The starting design is a 70-residue minibinder that lays a helix and a strand against isoleucine--tRNA ligase from Acidianus sp. RZ1.

Target sequence, possibly one domain of the enzyme: MPIQEFSKFSIVQISPNSGKIGKEYKSISPKIIKYIYENQDKIVRDIINNKPHEVNIEGVEVKIDKTYVNIQETVKEGYVSSRFNDGILVISKEISPQEEEEGIVRDLIRRIQFMRKELKLNVLDNIHISMIVPDDRKQMINKWSEYISNETRAKSITVGEAIGDLVTEWDIDDEKYSIGIRKVK

Starting design: SRLLFERALPEIRERAAELVRRYLPGERRFVPDAYVRFDDGDLAELEFGVRIDPDGEIDLEVVAAYREFR

Structure prediction before any mutation:
């Protein structure tokens, strides 16, 4: 059976209600049944918008609503679900590239704040940051540089070397980040 | 209706916390998509933002989007 998307989190299979179709459309029923199998995506789209699906089959106007199909819905891979009394809750397990980057950046900020404390810096002291990061993370540092600077009171962030008053290597998500900070004089 | 959603919200939060704890490891910072579908209505959507504080606690911030039932 072809599988059709019902929503962002679910897929559906529909099948014809052959008994109802047979009673109402008699000799044209086999063509309607074939049409339903071949056009599930269009029919599902109309049904989820509370619209009957209207089609002309060999001169006969056919109106396909929820009662002419059987619907089976399942949760897509990448989602998990839990039932509550009146329905279902579905949560995505997928993480977007943006969300992954934000997680790493917030971890870096925490490490830099720890390094500020190790240097016994005052809350208002500014720093210069230099880093050696994984090659595929250099663009992330540039993209988030204003956020990192604001959160750590950095006057500059450079990528390519790790130097300063304190230099520490950190493991973040099994990747190595070398961070150097220096107090701005 | 909103009343149906509001009455279910405590249970939805409990189920969300269970799913987050079971399936979303601590290093994840956000749950990008979360949805609610009621048995007798149109598709309803409830979006969760899930944040993990530096102390490792989960702070559930609910960002809800749902449709009125007819």
């Amino acid at each position: 059976m072809p599988i059709q998307e019902f929503s962002k989190f679910s897929i559906v299979q529909i099948s014809p209600n052959s008994g109802k179709i047979g009673k109402e459309y008699k000799s044209i029923s086999p063509k309607i049944i074939k049409y339903i199998y071949e056009n599930q995506d269009k029919i599902v789209r109309d049904i989820i918008n509370n619209k009957p699906h209207e089609v002309n089959i060999e001169g006969v106007e056919v109106k396909i609503d929820k009662t002419y199909v059987n619907i089976q819905e399942t949760v897509k891979e990448g989602y998990v679900s839990s039932r509550f009394n009146d329905g279902i809750l579905v949560i995505s397990k997928e993480i977007s590239p943006q969300e992954e980057e934000e997680g790493i950046v917030r971890d870096l900020i925490r490490r830099i704040q720890f390094m500020r404390k190790e240097l016994k810096l005052n809350v208002l002291d500014n720093i210069h940051i230099s880093m050696i990061v994984p090659d595929d993370r250099k663009q992330m540092i540039n993209k988030w540089s204003e956020y990192i600077s604001n959160e750590t009171r950095a006057k500059s962030i450079t990528v390519g070397e790790a130097i300063g008053d304190l230099v520490t290597e950190w493991d973040i998500d099994d990747e190595k980040y070398s961070i150097g900070i220096r107090k701005v004089k | 209706s909103r009343l149906l959603f509001e009455r279910a919200l405590p249970e939805i939060r409990e189920r969300a916390a269970e799913l987050v704890r079971r399936y979303l490891p601590g290093e994840r910072r956000f749950v990008p998509d979360a949805y609610v579908r009621f048995d007798d209505g149109d598709l309803a959507e409830l979006e969760f933002g899930v944040r993990i504080d530096p102390d490792g606690e989960i702070d559930l911030e609910v960002v809800a989007a749902y449709r009125e039932f007819r």

The binder's first strand pairs, backbone to backbone, with target Ile88, Val90 and Ser92. Its helix covers a hydrophobic patch formed by target Val80, Phe84, Leu89 and Ile91, and a loop connects helix to strand. However plausible they look, all structures and binding effects here are computed, not measured. Each candidate is made from the baseline, the best design so far.

## Candidate 1

Problem: What happens with L19F in the helix and L43A in the second strand?

Solution: Predicted binding is weaker. Binder Leu19 nestles among target Val80, Ser81, Ser82, Leu89 and Ile91. Phenylalanine reaches target Lys93 but loses the serines and Leu89, and the binder shifts. The ring may be too bulky here, although L43A, at the fringe of the interface, could contribute.

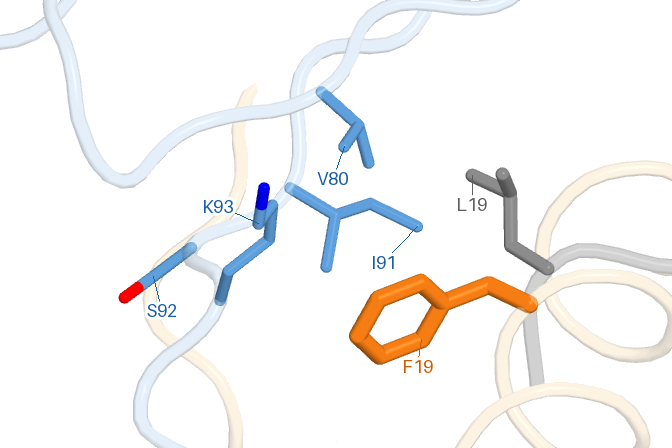
L19F, with the old side chain gray, the new one orange, and target Val80, Ile91, Ser92 and Lys93 blue. Here and below, any dashes link polar atoms that lie close in one sampled model; a bond that most other predictions lack is treated as absent in the text.

## Candidate 2

Problem: How do L4E in the helix and R29H in the loop fare?

Solution: Predicted affinity is about unchanged. Binder Arg29 sits near another positive charge, target Arg110. Histidine instead rests against target Gly103, Ile104 and Ile172 and hydrogen-bonds to Asp107 and Asp173. Binder position 4 makes no lasting contact either way, so the contacts leave the tie unexplained.

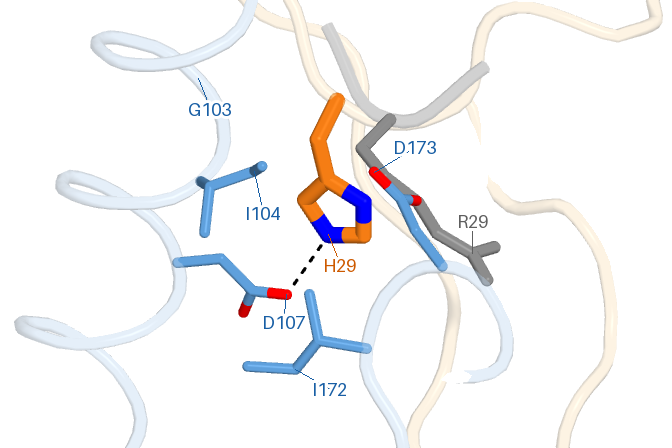
R29H beside target Gly103, Ile104, Asp107, Ile172 and Asp173.

## Candidate 3

Problem: What if L19F comes with the loop edit V31R?

Solution: This candidate comes out behind in the prediction. Both original side chains touch target Ile91, and larger replacements might crowd that hydrophobic spot. The candidate cannot be placed reliably on the target, so this remains a guess.

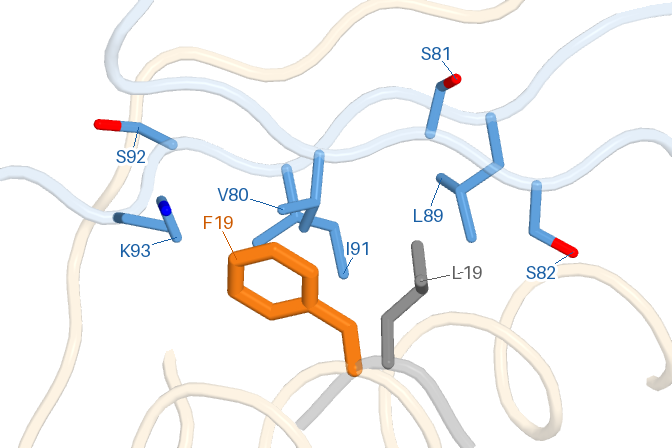
L19F, laid onto the baseline's pose, near target Val80, Ser82, Leu89 and Ile91.

## Candidate 4

Problem: What does R29H do alongside E11D in the helix?

Solution: The prediction is again roughly level. Binder His29 bonds to the same target aspartates, while the shorter Asp11 still reaches target Phe84 and Asn85. Binder Ile12 loses target Leu89, and binder Arg15 loses its bond to the target backbone, perhaps offsetting the loop's new contacts.

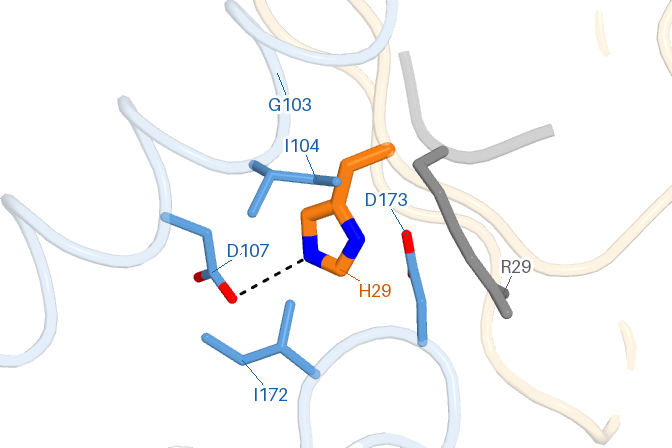
R29H among target Gly103, Ile104, Asp107, Ile172 and Asp173.

## Candidate 5

Problem: Do the strand edits F38L and F48Y matter?

Solution: Predicted binding hardly changes. Leucine at binder position 38 gives up target Asp86 but still touches Phe84, suggesting that a smaller hydrophobic group can serve. Neither ring at binder position 48 steadily meets the target.

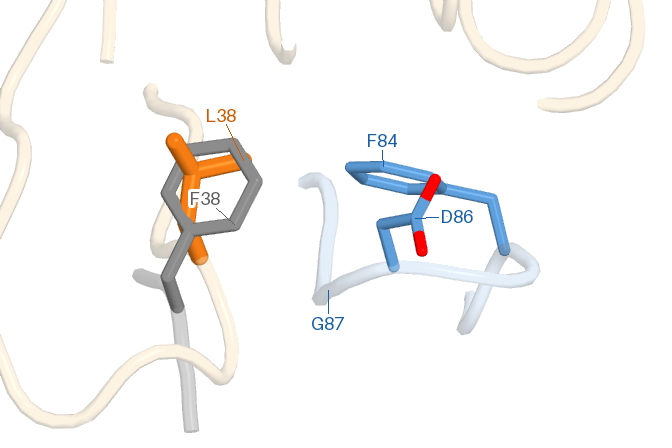
F38L next to target Phe84, Asp86 and Gly87.

## Candidate 6

Problem: Where do L24N in the loop and D42N in the second strand lead?

Solution: Predicted affinity decreases. Binder Leu24 leans on target Lys93, whereas asparagine bonds to the backbone of target Ser92 and Glu94 in a shifted pose. D42N also removes a hydrogen bond to target Asn50. The new bonds, which must compete with water, may not repay these losses.

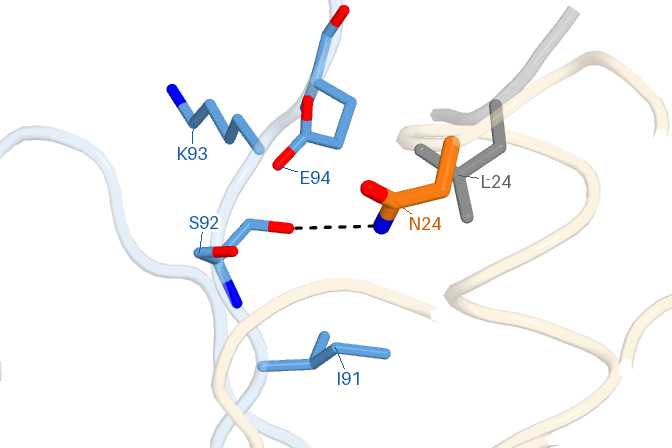
L24N with target Ile91, Ser92, Lys93 and Glu94.

## Candidate 7

Problem: What follows from E11D with D39G, just past the first strand?

Solution: Binding is predicted to be weaker. Glycine preserves the backbone bond to target Asp86 but loses the packing there and the salt bridge to target Arg83, and the binder moves. Since E11D also appears in a level candidate, the small, flexible glycine is the likelier cause.

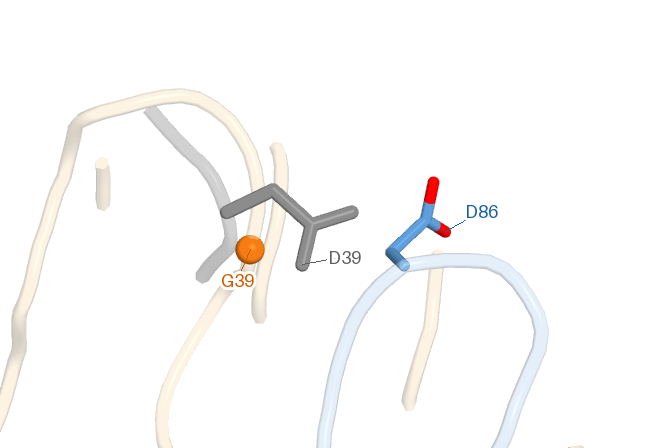
D39G beside target Asp86.

## Candidate 8

Problem: How about D39Q, together with R15L in the helix?

Solution: The candidate about ties with the baseline in the prediction. Binder Gln39 also keeps the backbone bond without the salt bridge, so that bridge may be dispensable. Binder Leu15 trades target Arg83 for Phe84, and new packing elsewhere, including binder Pro32 against target Ile95, may compensate.

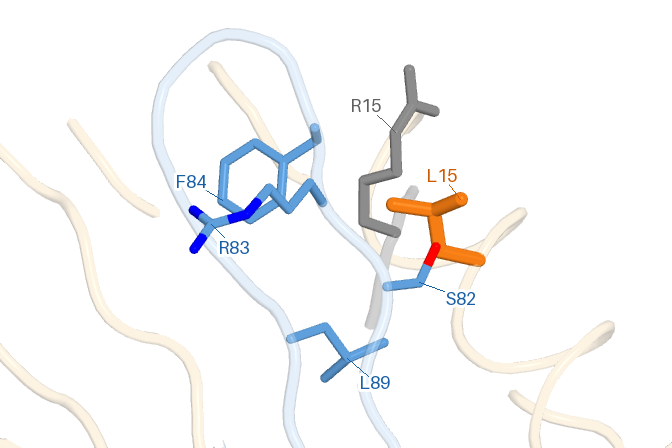
R15L facing target Ser82, Arg83, Phe84 and Leu89.

## Candidate 9

Problem: What do you expect from R29N with D33E in the first strand?

Solution: Predicted affinity increases, and this becomes the baseline. Binder Asn29 removes the positive charge near target Arg110, fits against target Gly103 and Ile104, and hydrogen-bonds to Asp107 and Asp173, natural partners for an amide. Binder Glu33 retains the salt bridge to target Lys8 and reaches Tyr79, though it approaches the target's negative Glu99. Histidine makes similar loop contacts without a gain, so we cannot credit R29N alone.

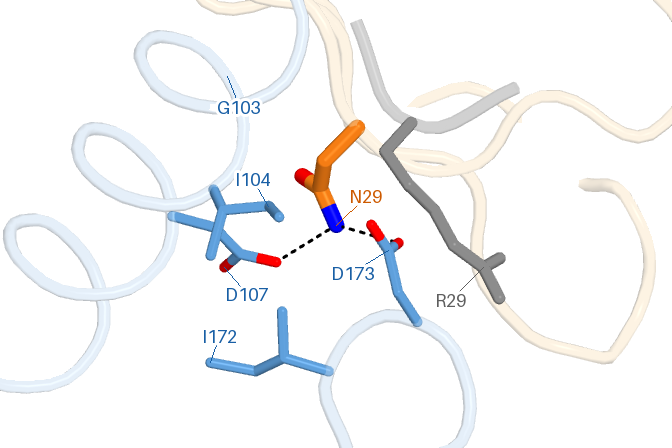
R29N against target Gly103, Ile104, Asp107, Ile172 and Asp173.

## Candidate 10

Problem: What comes of A16V in the helix and E27Y in the loop?

Solution: The pair comes out ahead in the prediction and is carried forward. Binder Ala16 only grazes target Leu89 and Ile91, while the larger valine presses against both. Binder Tyr27 replaces a negative charge near target Glu100 with a ring that lies against that residue and Ile95. Fuller packing and reduced repulsion could both contribute.

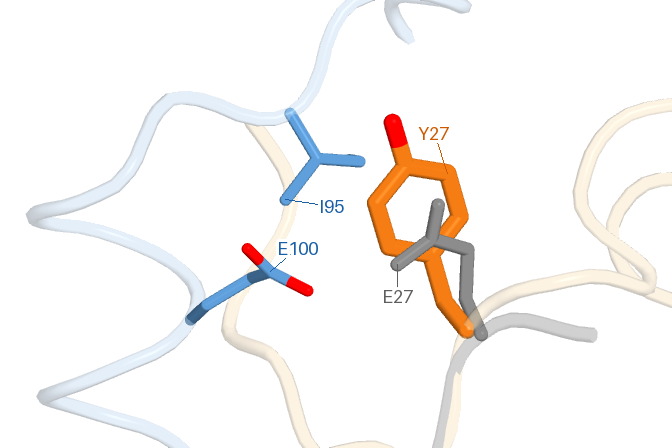
E27Y alongside target Ile95 and Glu100.

## Candidate 11

Problem: How does the design respond to E18I in the helix and L24E?

Solution: Predicted binding is far weaker. Binder Ile18 cannot keep glutamate's hydrogen bond to target Ser82. Binder Glu24 loses leucine's hold on target Lys93 and Ile95, and binder Tyr27 and Arg28 lose packing too. A charge in place of this hydrophobic anchor may unsettle the loop.

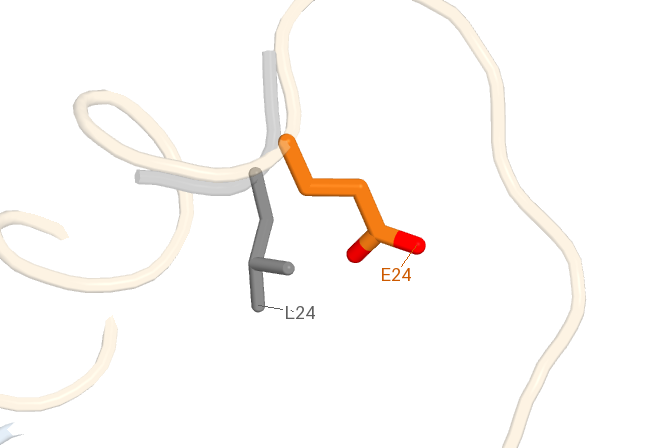
L24E, with no target residue near enough to draw.

## Candidate 12

Problem: What is the effect of E11H with the charge reversal D39R?

Solution: Predicted affinity holds about steady. Binder His11 keeps target Phe84 but loses Asn85. Binder Arg39 gives up the salt bridge, bonds to the backbone of target Asn85 and stays paired with Asp86, so the exchanges may balance.

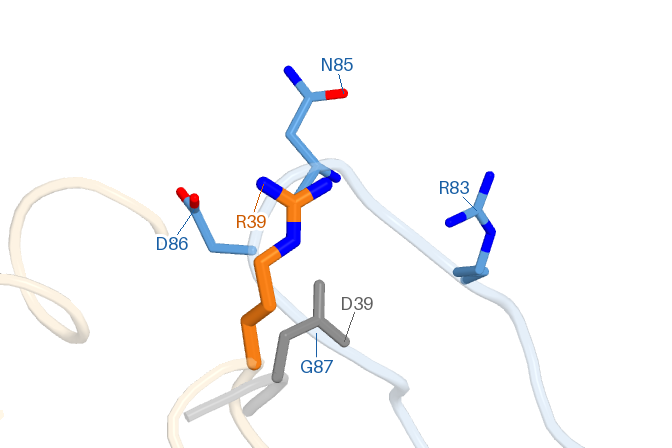
D39R near target Arg83, Asn85, Asp86 and Gly87.

## Candidate 13

Problem: And E18D, with E61Q in the third strand?

Solution: There is little change in predicted binding. Binder Gln61 touches target Arg110 but lacks glutamate's salt bridges to it and Arg106. Binder Asp18 loses the bond to target Ser82. That loss appears tolerable, which points toward L24E as the main trouble in candidate 11.

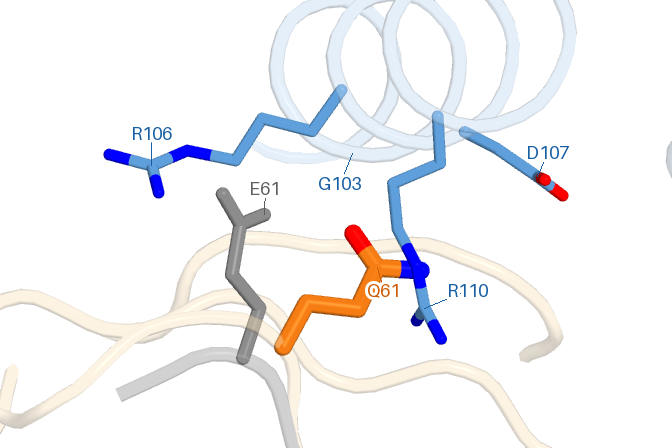
E61Q with target Gly103, Arg106, Asp107 and Arg110.

## Candidate 14

Problem: What do E45Q and Y66R, in the second and third strands, bring?

Solution: Predicted binding is stronger, and both edits join the baseline. Neither original residue holds a contact with the target. Now binder Gln45 brushes target Ile3 and Gln4, while binder Arg66 and Leu43 settle against that isoleucine. Arginine's long carbon stem can pack against such a side chain, so engaging the target's N-terminal stretch may explain the gain.

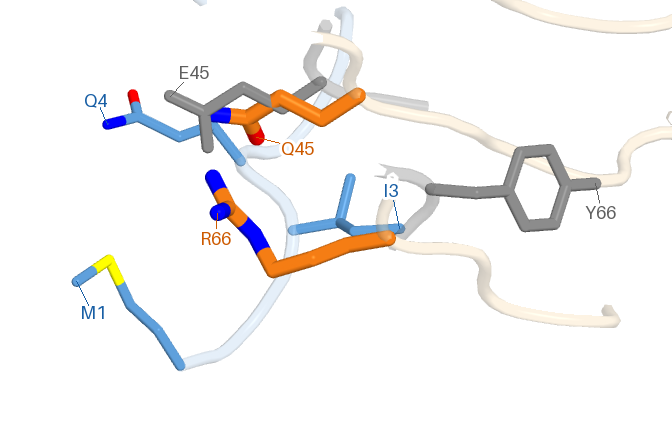
Y66R and E45Q by target Met1, Ile3 and Gln4.

## Candidate 15

Problem: Where do R15H and E61V leave the design?

Solution: It comes out behind in the prediction. Binder His15 bonds to target Ser82 and exchanges Leu89 for Phe84. Binder Val61 loses target Arg106 and Arg110 altogether, unlike glutamine earlier, and binder Arg28 loses its salt bridge to target Asp174. Either edit could be responsible.

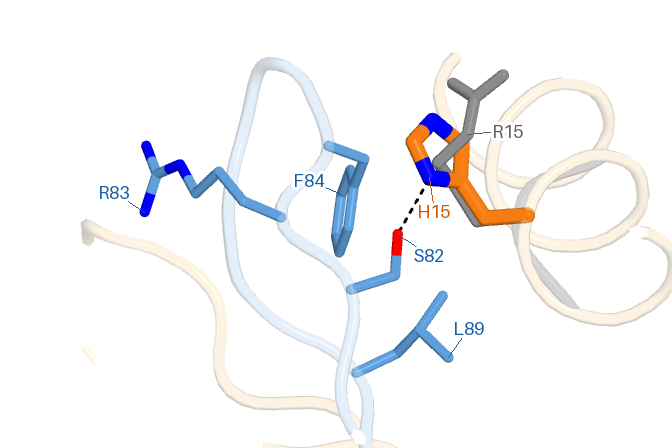
R15H beside target Ser82, Arg83, Phe84 and Leu89.

## Candidate 16

Problem: What happens with Y35N and V63L, in the first and third strands?

Solution: Predicted affinity decreases. Binder Asn35 still touches target Phe9 and pairs with Val90, and binder Leu63 still meets target Arg106. These contacts do not explain the drop, although losses elsewhere, at binder Arg15, Arg28 and Asn29, might.

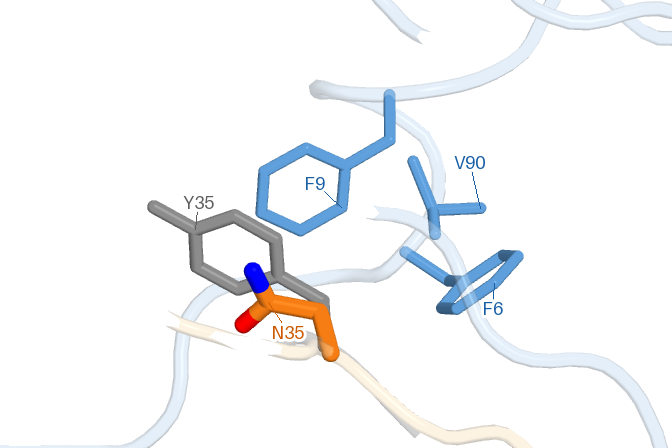
Y35N near target Phe6, Phe9 and Val90.

## What the target wants

Candidate 14 is the best design overall. It carries A16V, E27Y, R29N, D33E, E45Q and Y66R, and comes out far ahead of the start in the prediction.

Final design: SRLLFERALPEIRERVAELVRRYLPGYRNFVPEAYVRFDDGDLAQLEFGVRIDPDGEIDLEVVAARREFR

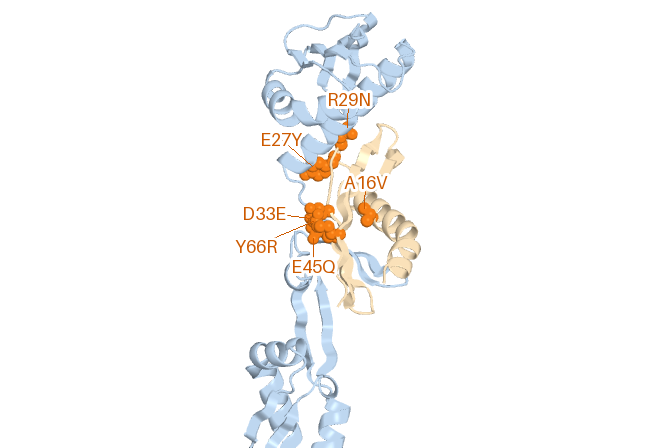
The final complex, with the target pale blue, the binder pale orange and the changed side chains as orange spheres.

The predictions favor a binder that pairs its backbone with the target through positions 35, 37 and 39 and covers the hydrophobic patch with aliphatic helix residues: Ile12, Val16 and Leu19. In the binder's loop, they favor hydrophobic Leu24 and aromatic Tyr27 against target Ile95, and neutral, hydrogen-bonding Asn29 facing target Asp107 and Asp173. Binder Leu43 and Arg66 extend the interface to target Ile3, while binder Glu61, or apparently glutamine, suits the target's arginine patch. Every gain comes from paired edits, so individual credit remains uncertain.

The predictions lean against phenylalanine at binder position 19, asparagine or glutamate at 24, and glycine at 39, as well as the pairs R15H with E61V and Y35N with V63L. They also favor a binder loop that keeps like charges away from target Glu100 and Arg110.